Student: The target is Mini-ribonuclease 3: MKEYANQLSDRFCGADVKMLSPLVLAYLGDACFELYIRSRIVKDNSQLPPDKLHRLTVGFVRASSQSDIVHGIWDDLSEEERAVVKKGRNAKSGTSPKNADITQYRYATGFEALVGYLLLAGSNDRLMEILDMSYNQVGFDMDM

The starting binder is a nanobody: EVQLVESGGGLVQAGGSLRLSCVASGITIAGRSMAWYRQPPGNERDWVATIEGKFGVEADSVKGRFTVSRDNAKNTLYLQMNSLEPEDTATYYCWDNEDQIWGQGTLVTVSS

Where do they meet?

Tutor: The nanobody's CDR2 lies against a largely helical patch, where target Leu48, Leu56 and Phe60 sit among polar residues such as Asp44, Asn45 and Lys52. CDR1 and the framework also contribute. All structures and binding changes here are computed predictions, not observations. Numbering is sequential along each chain, with no antibody scheme.

Student: What does the binder change Gly53Tyr do in CDR2?

Tutor: Gly53 only grazes target Phe60, Val138 and Gly139. The change is predicted to impair binding severely. The model cannot place this variant reliably, so contacts offer no explanation.

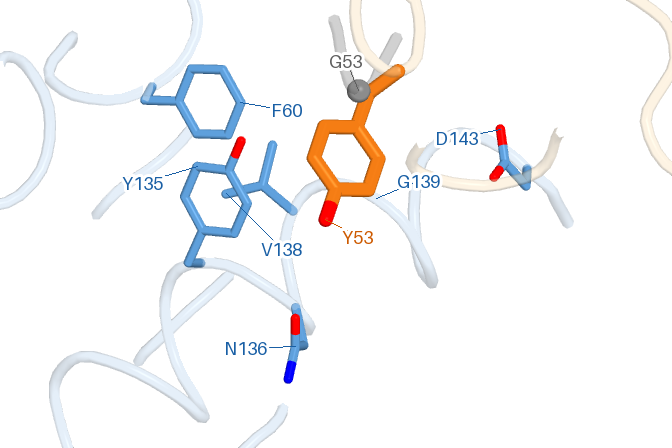
Gly53Tyr, with the old residue gray, the new one orange, and target residues including Phe60, Val138 and Gly139 blue. Throughout, dashed lines are the polar contacts of just the one model drawn; some don't hold up in repeat predictions, and the text doesn't count them.

Student: And Asn97Gln in CDR3?

Tutor: Asn97 brushes target Asp44 and Asn45. Predicted binding is about the same, so the starting design stays. Glutamine rests against Asp44, while binder Lys54 leaves target Met144, with little apparent net effect.

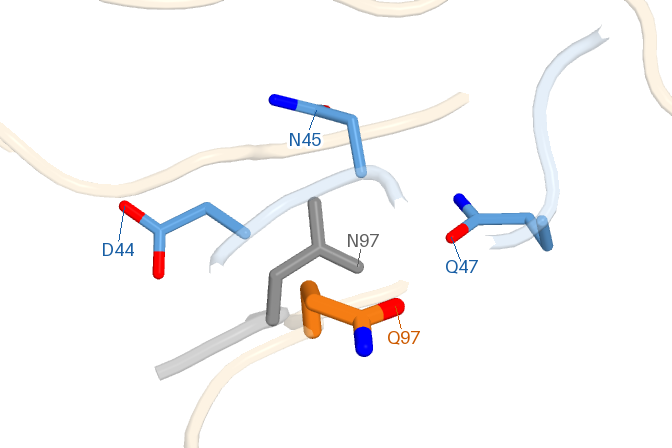
Asn97Gln beside target Asp44, Asn45 and Gln47.

Student: What about Lys54Val in CDR2?

Tutor: Lys54 lies against target Met144. With valine, predicted binding is weaker. No dependable arrangement emerges, leaving the cause unclear.

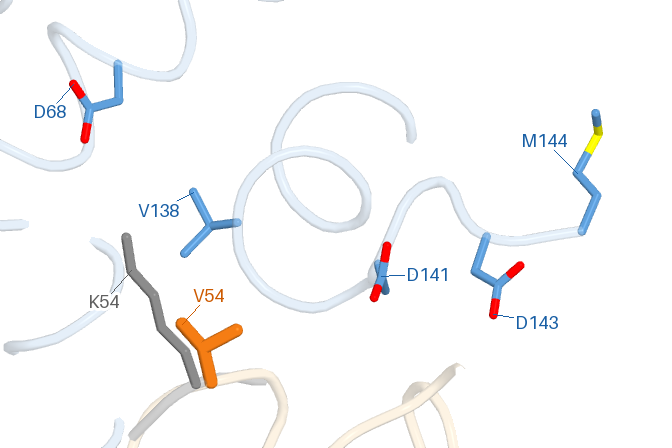
Lys54Val with target Asp68, Val138 and Met144.

Student: How does Glu52Gln fare in that loop?

Tutor: Glu52 contacts target Ile41, Leu56 and Phe60, hydrogen-bonds to Asn45 and Tyr135, and sits near Asp44. The change is predicted to boost binding and is carried forward. Glutamine keeps both hydrogen bonds and adds one to Asp44, though the contacts with Leu56 and, through binder Lys54, Met144 disappear. The neutral amide probably replaces repulsion between two carboxylates with a favorable pairing.

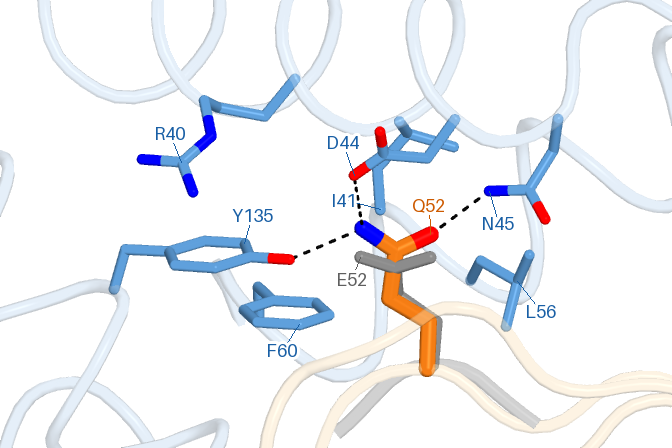
Glu52Gln among target Asp44, Asn45, Phe60 and Tyr135.

Student: With Gln52 in place, what does Gly53Leu do?

Tutor: The glycine still skims target Phe60, Val138 and Gly139. This variant is less likely to bind, by the model, than the best design so far. Leucine contacts those residues and Tyr135, but binder Gly31 loses its backbone hydrogen bond to Tyr135, and binder Gln52 and Val57 lose target Ile41 and Lys52, respectively. The new packing may not repay that rearrangement.

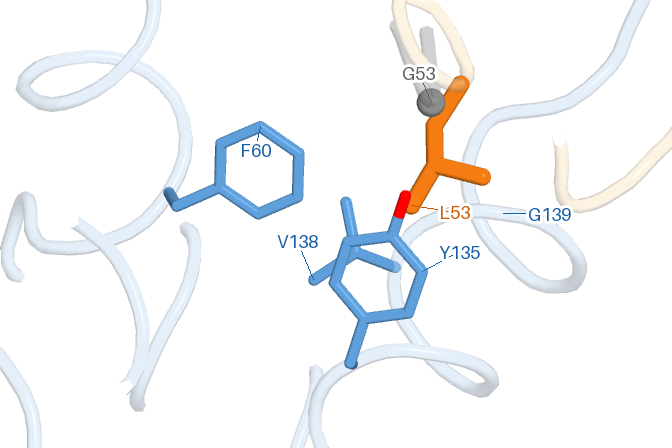
Gly53Leu with target Phe60, Tyr135, Val138 and Gly139.

Student: And Phe55Met, also in CDR2?

Tutor: Phe55 leans on target Gly59, Phe60 and Val138. The predicted effect is positive, and methionine is kept. It lies along target Arg55, Leu56 and Gly59, suggesting that a flexible chain follows this helix better than a rigid ring.

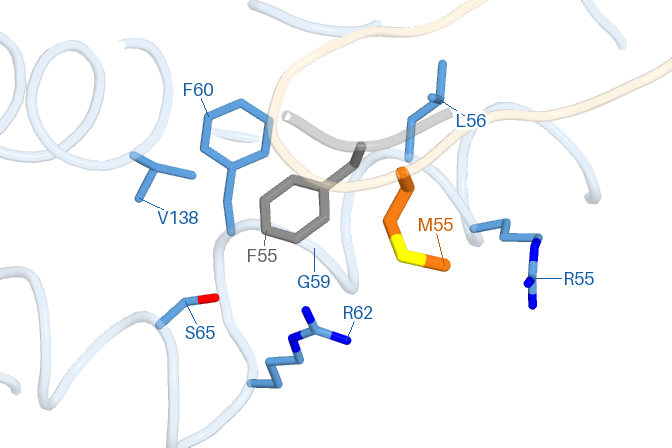
Phe55Met with target Arg55, Leu56, Gly59 and Phe60.

Student: What happens with Gly53Asn?

Tutor: Gly53 now lightly touches target Phe60, Val138 and Met144. Predicted binding is much weaker. Asparagine hydrogen-bonds to the target's Gly59 backbone and meets Phe60 and Val138, while binder Gly31, Gln52 and Lys54 lose contacts. Burying an amide against this nonpolar patch may cost more than it returns.

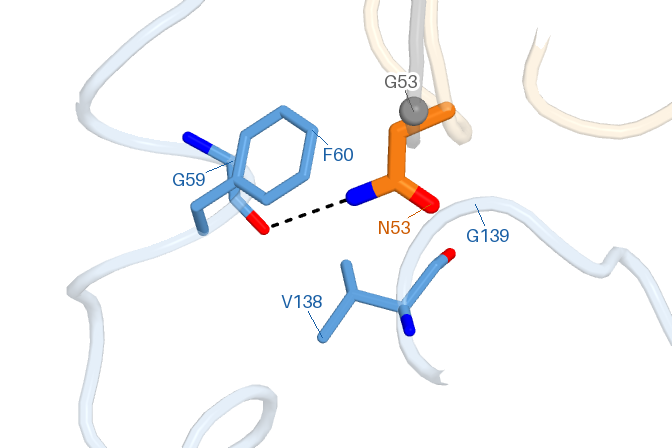
Gly53Asn near target Gly59, Phe60 and Val138.

Student: What about Ala30Ser in CDR1?

Tutor: Ala30 rests on target Phe140. Predicted binding hardly moves, and alanine stays. Serine just skims target Gly139 and Phe140, and binder Gly31 loses its bond to Tyr135, so neither original contact seems essential.

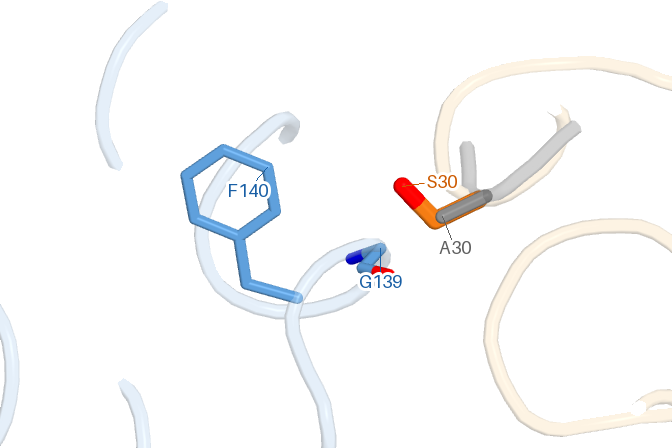
Ala30Ser beside target Gly139 and Phe140.

Student: And Ser33Ala, in the same loop?

Tutor: Ser33 hydrogen-bonds to target Asn45. The predicted effect is roughly neutral, so serine remains. Alanine scarcely reaches target Asp44 and Asn45, and Gly31's bond is again lost. The hydroxyl appears dispensable.

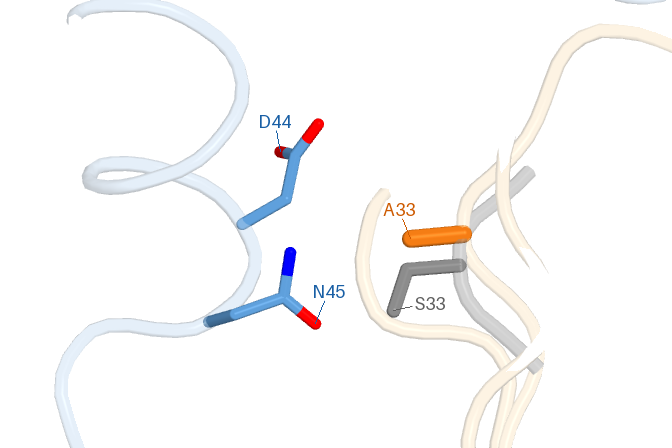
Ser33Ala beside target Asp44 and Asn45.

Student: What does Gly53Tyr do on the best design so far?

Tutor: Gly53 makes only glancing contact with target Phe60, Val138 and Met144. Here tyrosine is predicted to improve binding, and it is retained. Its ring covers target Gly59, Phe60 and Val138, although binder Ala30, Gly31 and Gln52 give up contacts. Since the earlier tyrosine variant, the binder has acquired Gln52 and Met55. Perhaps removing binder Phe55 from that very patch makes room, but no variant separates those two changes' roles.

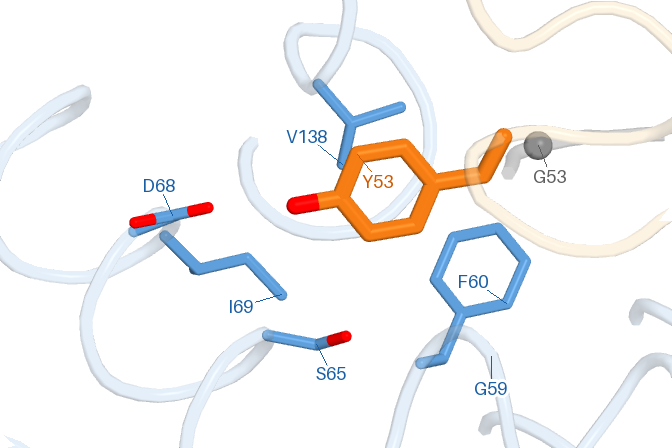
Gly53Tyr with target Gly59, Phe60, Ile69 and Val138.

Student: How about Ser33Arg?

Tutor: Serine still bonds to target Asn45. Arginine is predicted to diminish binding sharply. It hydrogen-bonds to Asn45 and the Asp44 backbone, but framework Tyr37, Trp47 and Thr50 lose contacts with target Gln47, Lys52 and Leu48, respectively. Its bulk probably pushes the framework away.

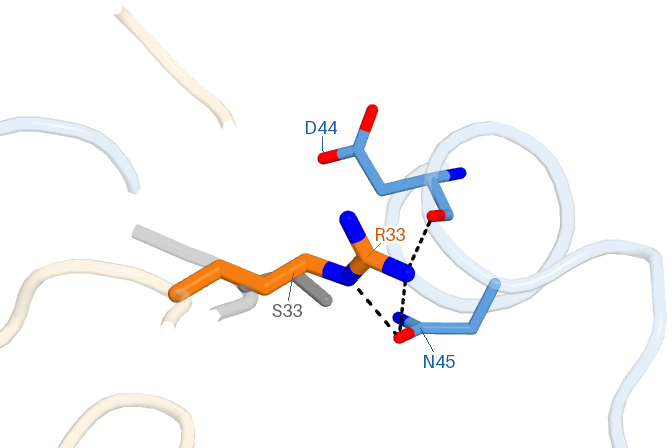
Ser33Arg with target Asp44 and Asn45.

Student: And Val57Pro in CDR2?

Tutor: Val57 nestles against target Lys52, Arg55 and Leu56. The variant is far less likely to bind, by the model. Proline keeps those contacts, binder Glu58 gains a salt bridge to Arg55, and binder Lys54 approaches the similarly charged target Arg62. That hardly explains so large a drop; proline may strain the backbone.

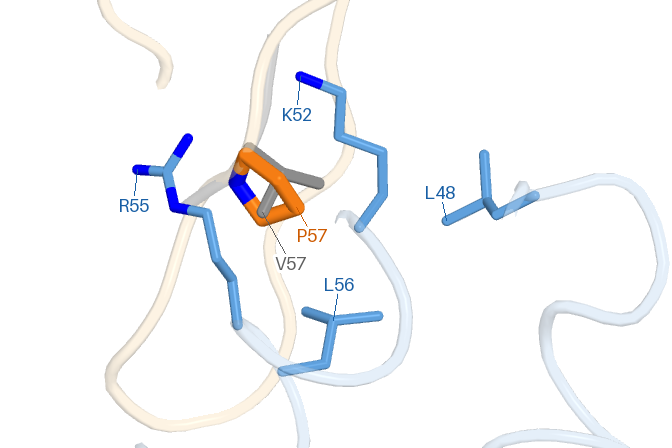
Val57Pro with target Lys52, Arg55 and Leu56.

Student: What does Met55Glu do?

Tutor: Met55 touches target Arg55, Leu56 and Gly59. Predicted binding is essentially unchanged, and methionine stays. Glutamate contacts Arg55 and Leu56 and forms salt bridges with target Arg55 and Arg62. These may only offset the cost of stripping water from its charge.

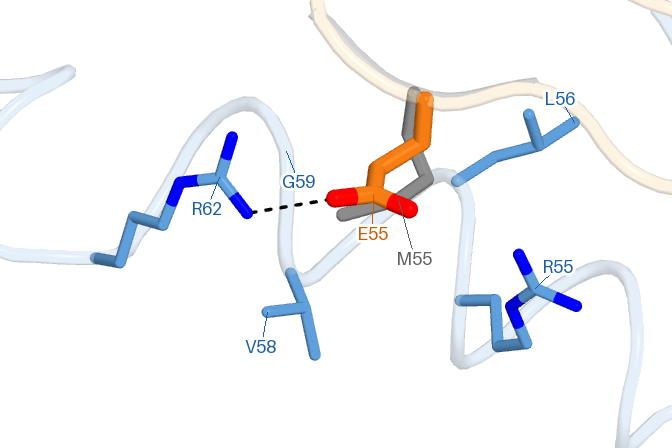
Met55Glu near target Arg55, Leu56 and Arg62.

Student: And Ser33Lys?

Tutor: Serine's partner remains target Asn45. The predicted effect is strongly negative. There is no trustworthy structure to inspect, but together with arginine, this suggests that long, positive side chains fit poorly here despite nearby target Asp44.

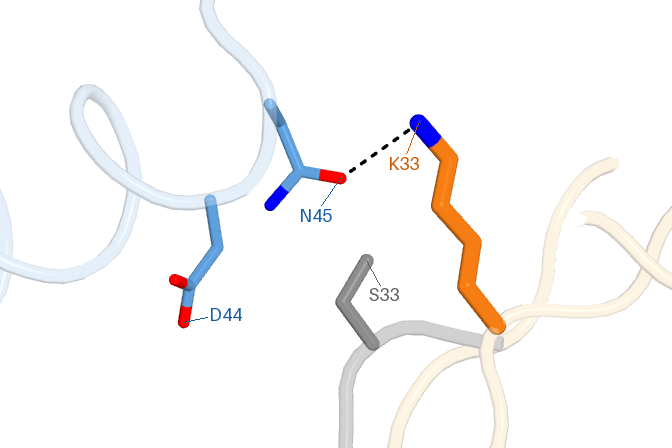
Ser33Lys near target Asp44 and Asn45.

Student: What about Gly31Val in CDR1?

Tutor: Gly31 now only brushes target Val138. Predicted binding is stronger, and valine joins the best design so far. It contacts target Phe60, Gln137 and Met142, probably filling space that glycine leaves empty.

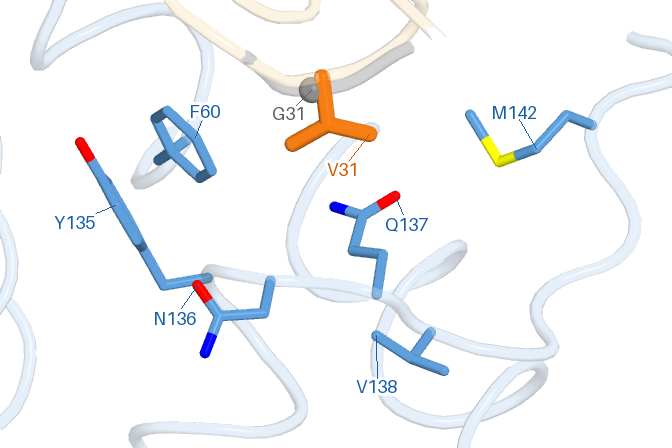
Gly31Val among target Phe60, Gln137 and Met142.

Student: How does Lys54Trp fare?

Tutor: Lys54 now forms a salt bridge with target Asp68. Tryptophan is predicted to impair binding greatly, so lysine stays. The ring meets target Met142 and binder Tyr53 gains Val138, but the salt bridge goes, and binder Val31 and Tyr53 lose target Gln137. Those losses plausibly outweigh the added packing.

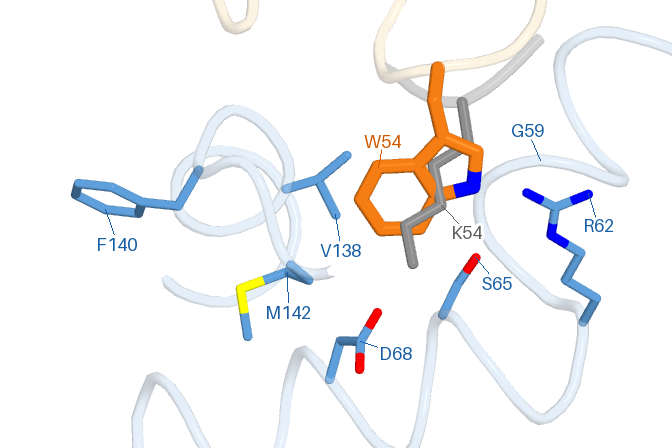
Lys54Trp with target Asp68, Val138 and Met142.

Student: Which design is best overall?

Tutor: The one carrying Gly31Val, Glu52Gln, Gly53Tyr and Phe55Met. Its predicted binding is far stronger than the starting design's, and its interface is modelled confidently. Its sequence is: EVQLVESGGGLVQAGGSLRLSCVASGITIAVRSMAWYRQPPGNERDWVATIQYKMGVEADSVKGRFTVSRDNAKNTLYLQMNSLEPEDTATYYCWDNEDQIWGQGTLVTVSS

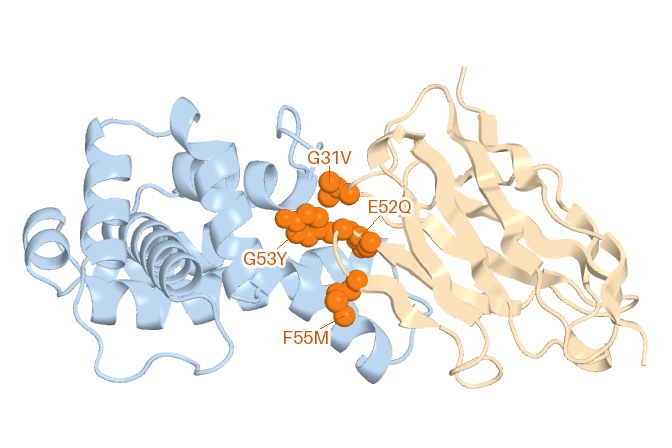
The final complex, with the target pale blue, the binder pale orange and the changed side chains as orange spheres.

Student: What does this target want from a binder?

Tutor: The predictions favor covering target Phe60 with a compact nonpolar side chain at binder position 31 and tyrosine at 53, the latter in the company of Gln52 and Met55. They favor a neutral amide at 52, near target Asp44, Asn45 and Tyr135, and lysine at 54, facing Asp68. At 55, a flexible methionine or glutamate suits the helix around target Arg55, where binder Val57 also rests.

They also favor keeping position 33 small, which seems to preserve the framework's contacts with target Gln47, Leu48 and Lys52. The choices to avoid, by the model, are arginine or lysine at 33, valine or tryptophan at 54, proline at 57 and, in the backgrounds tried, leucine or asparagine at 53.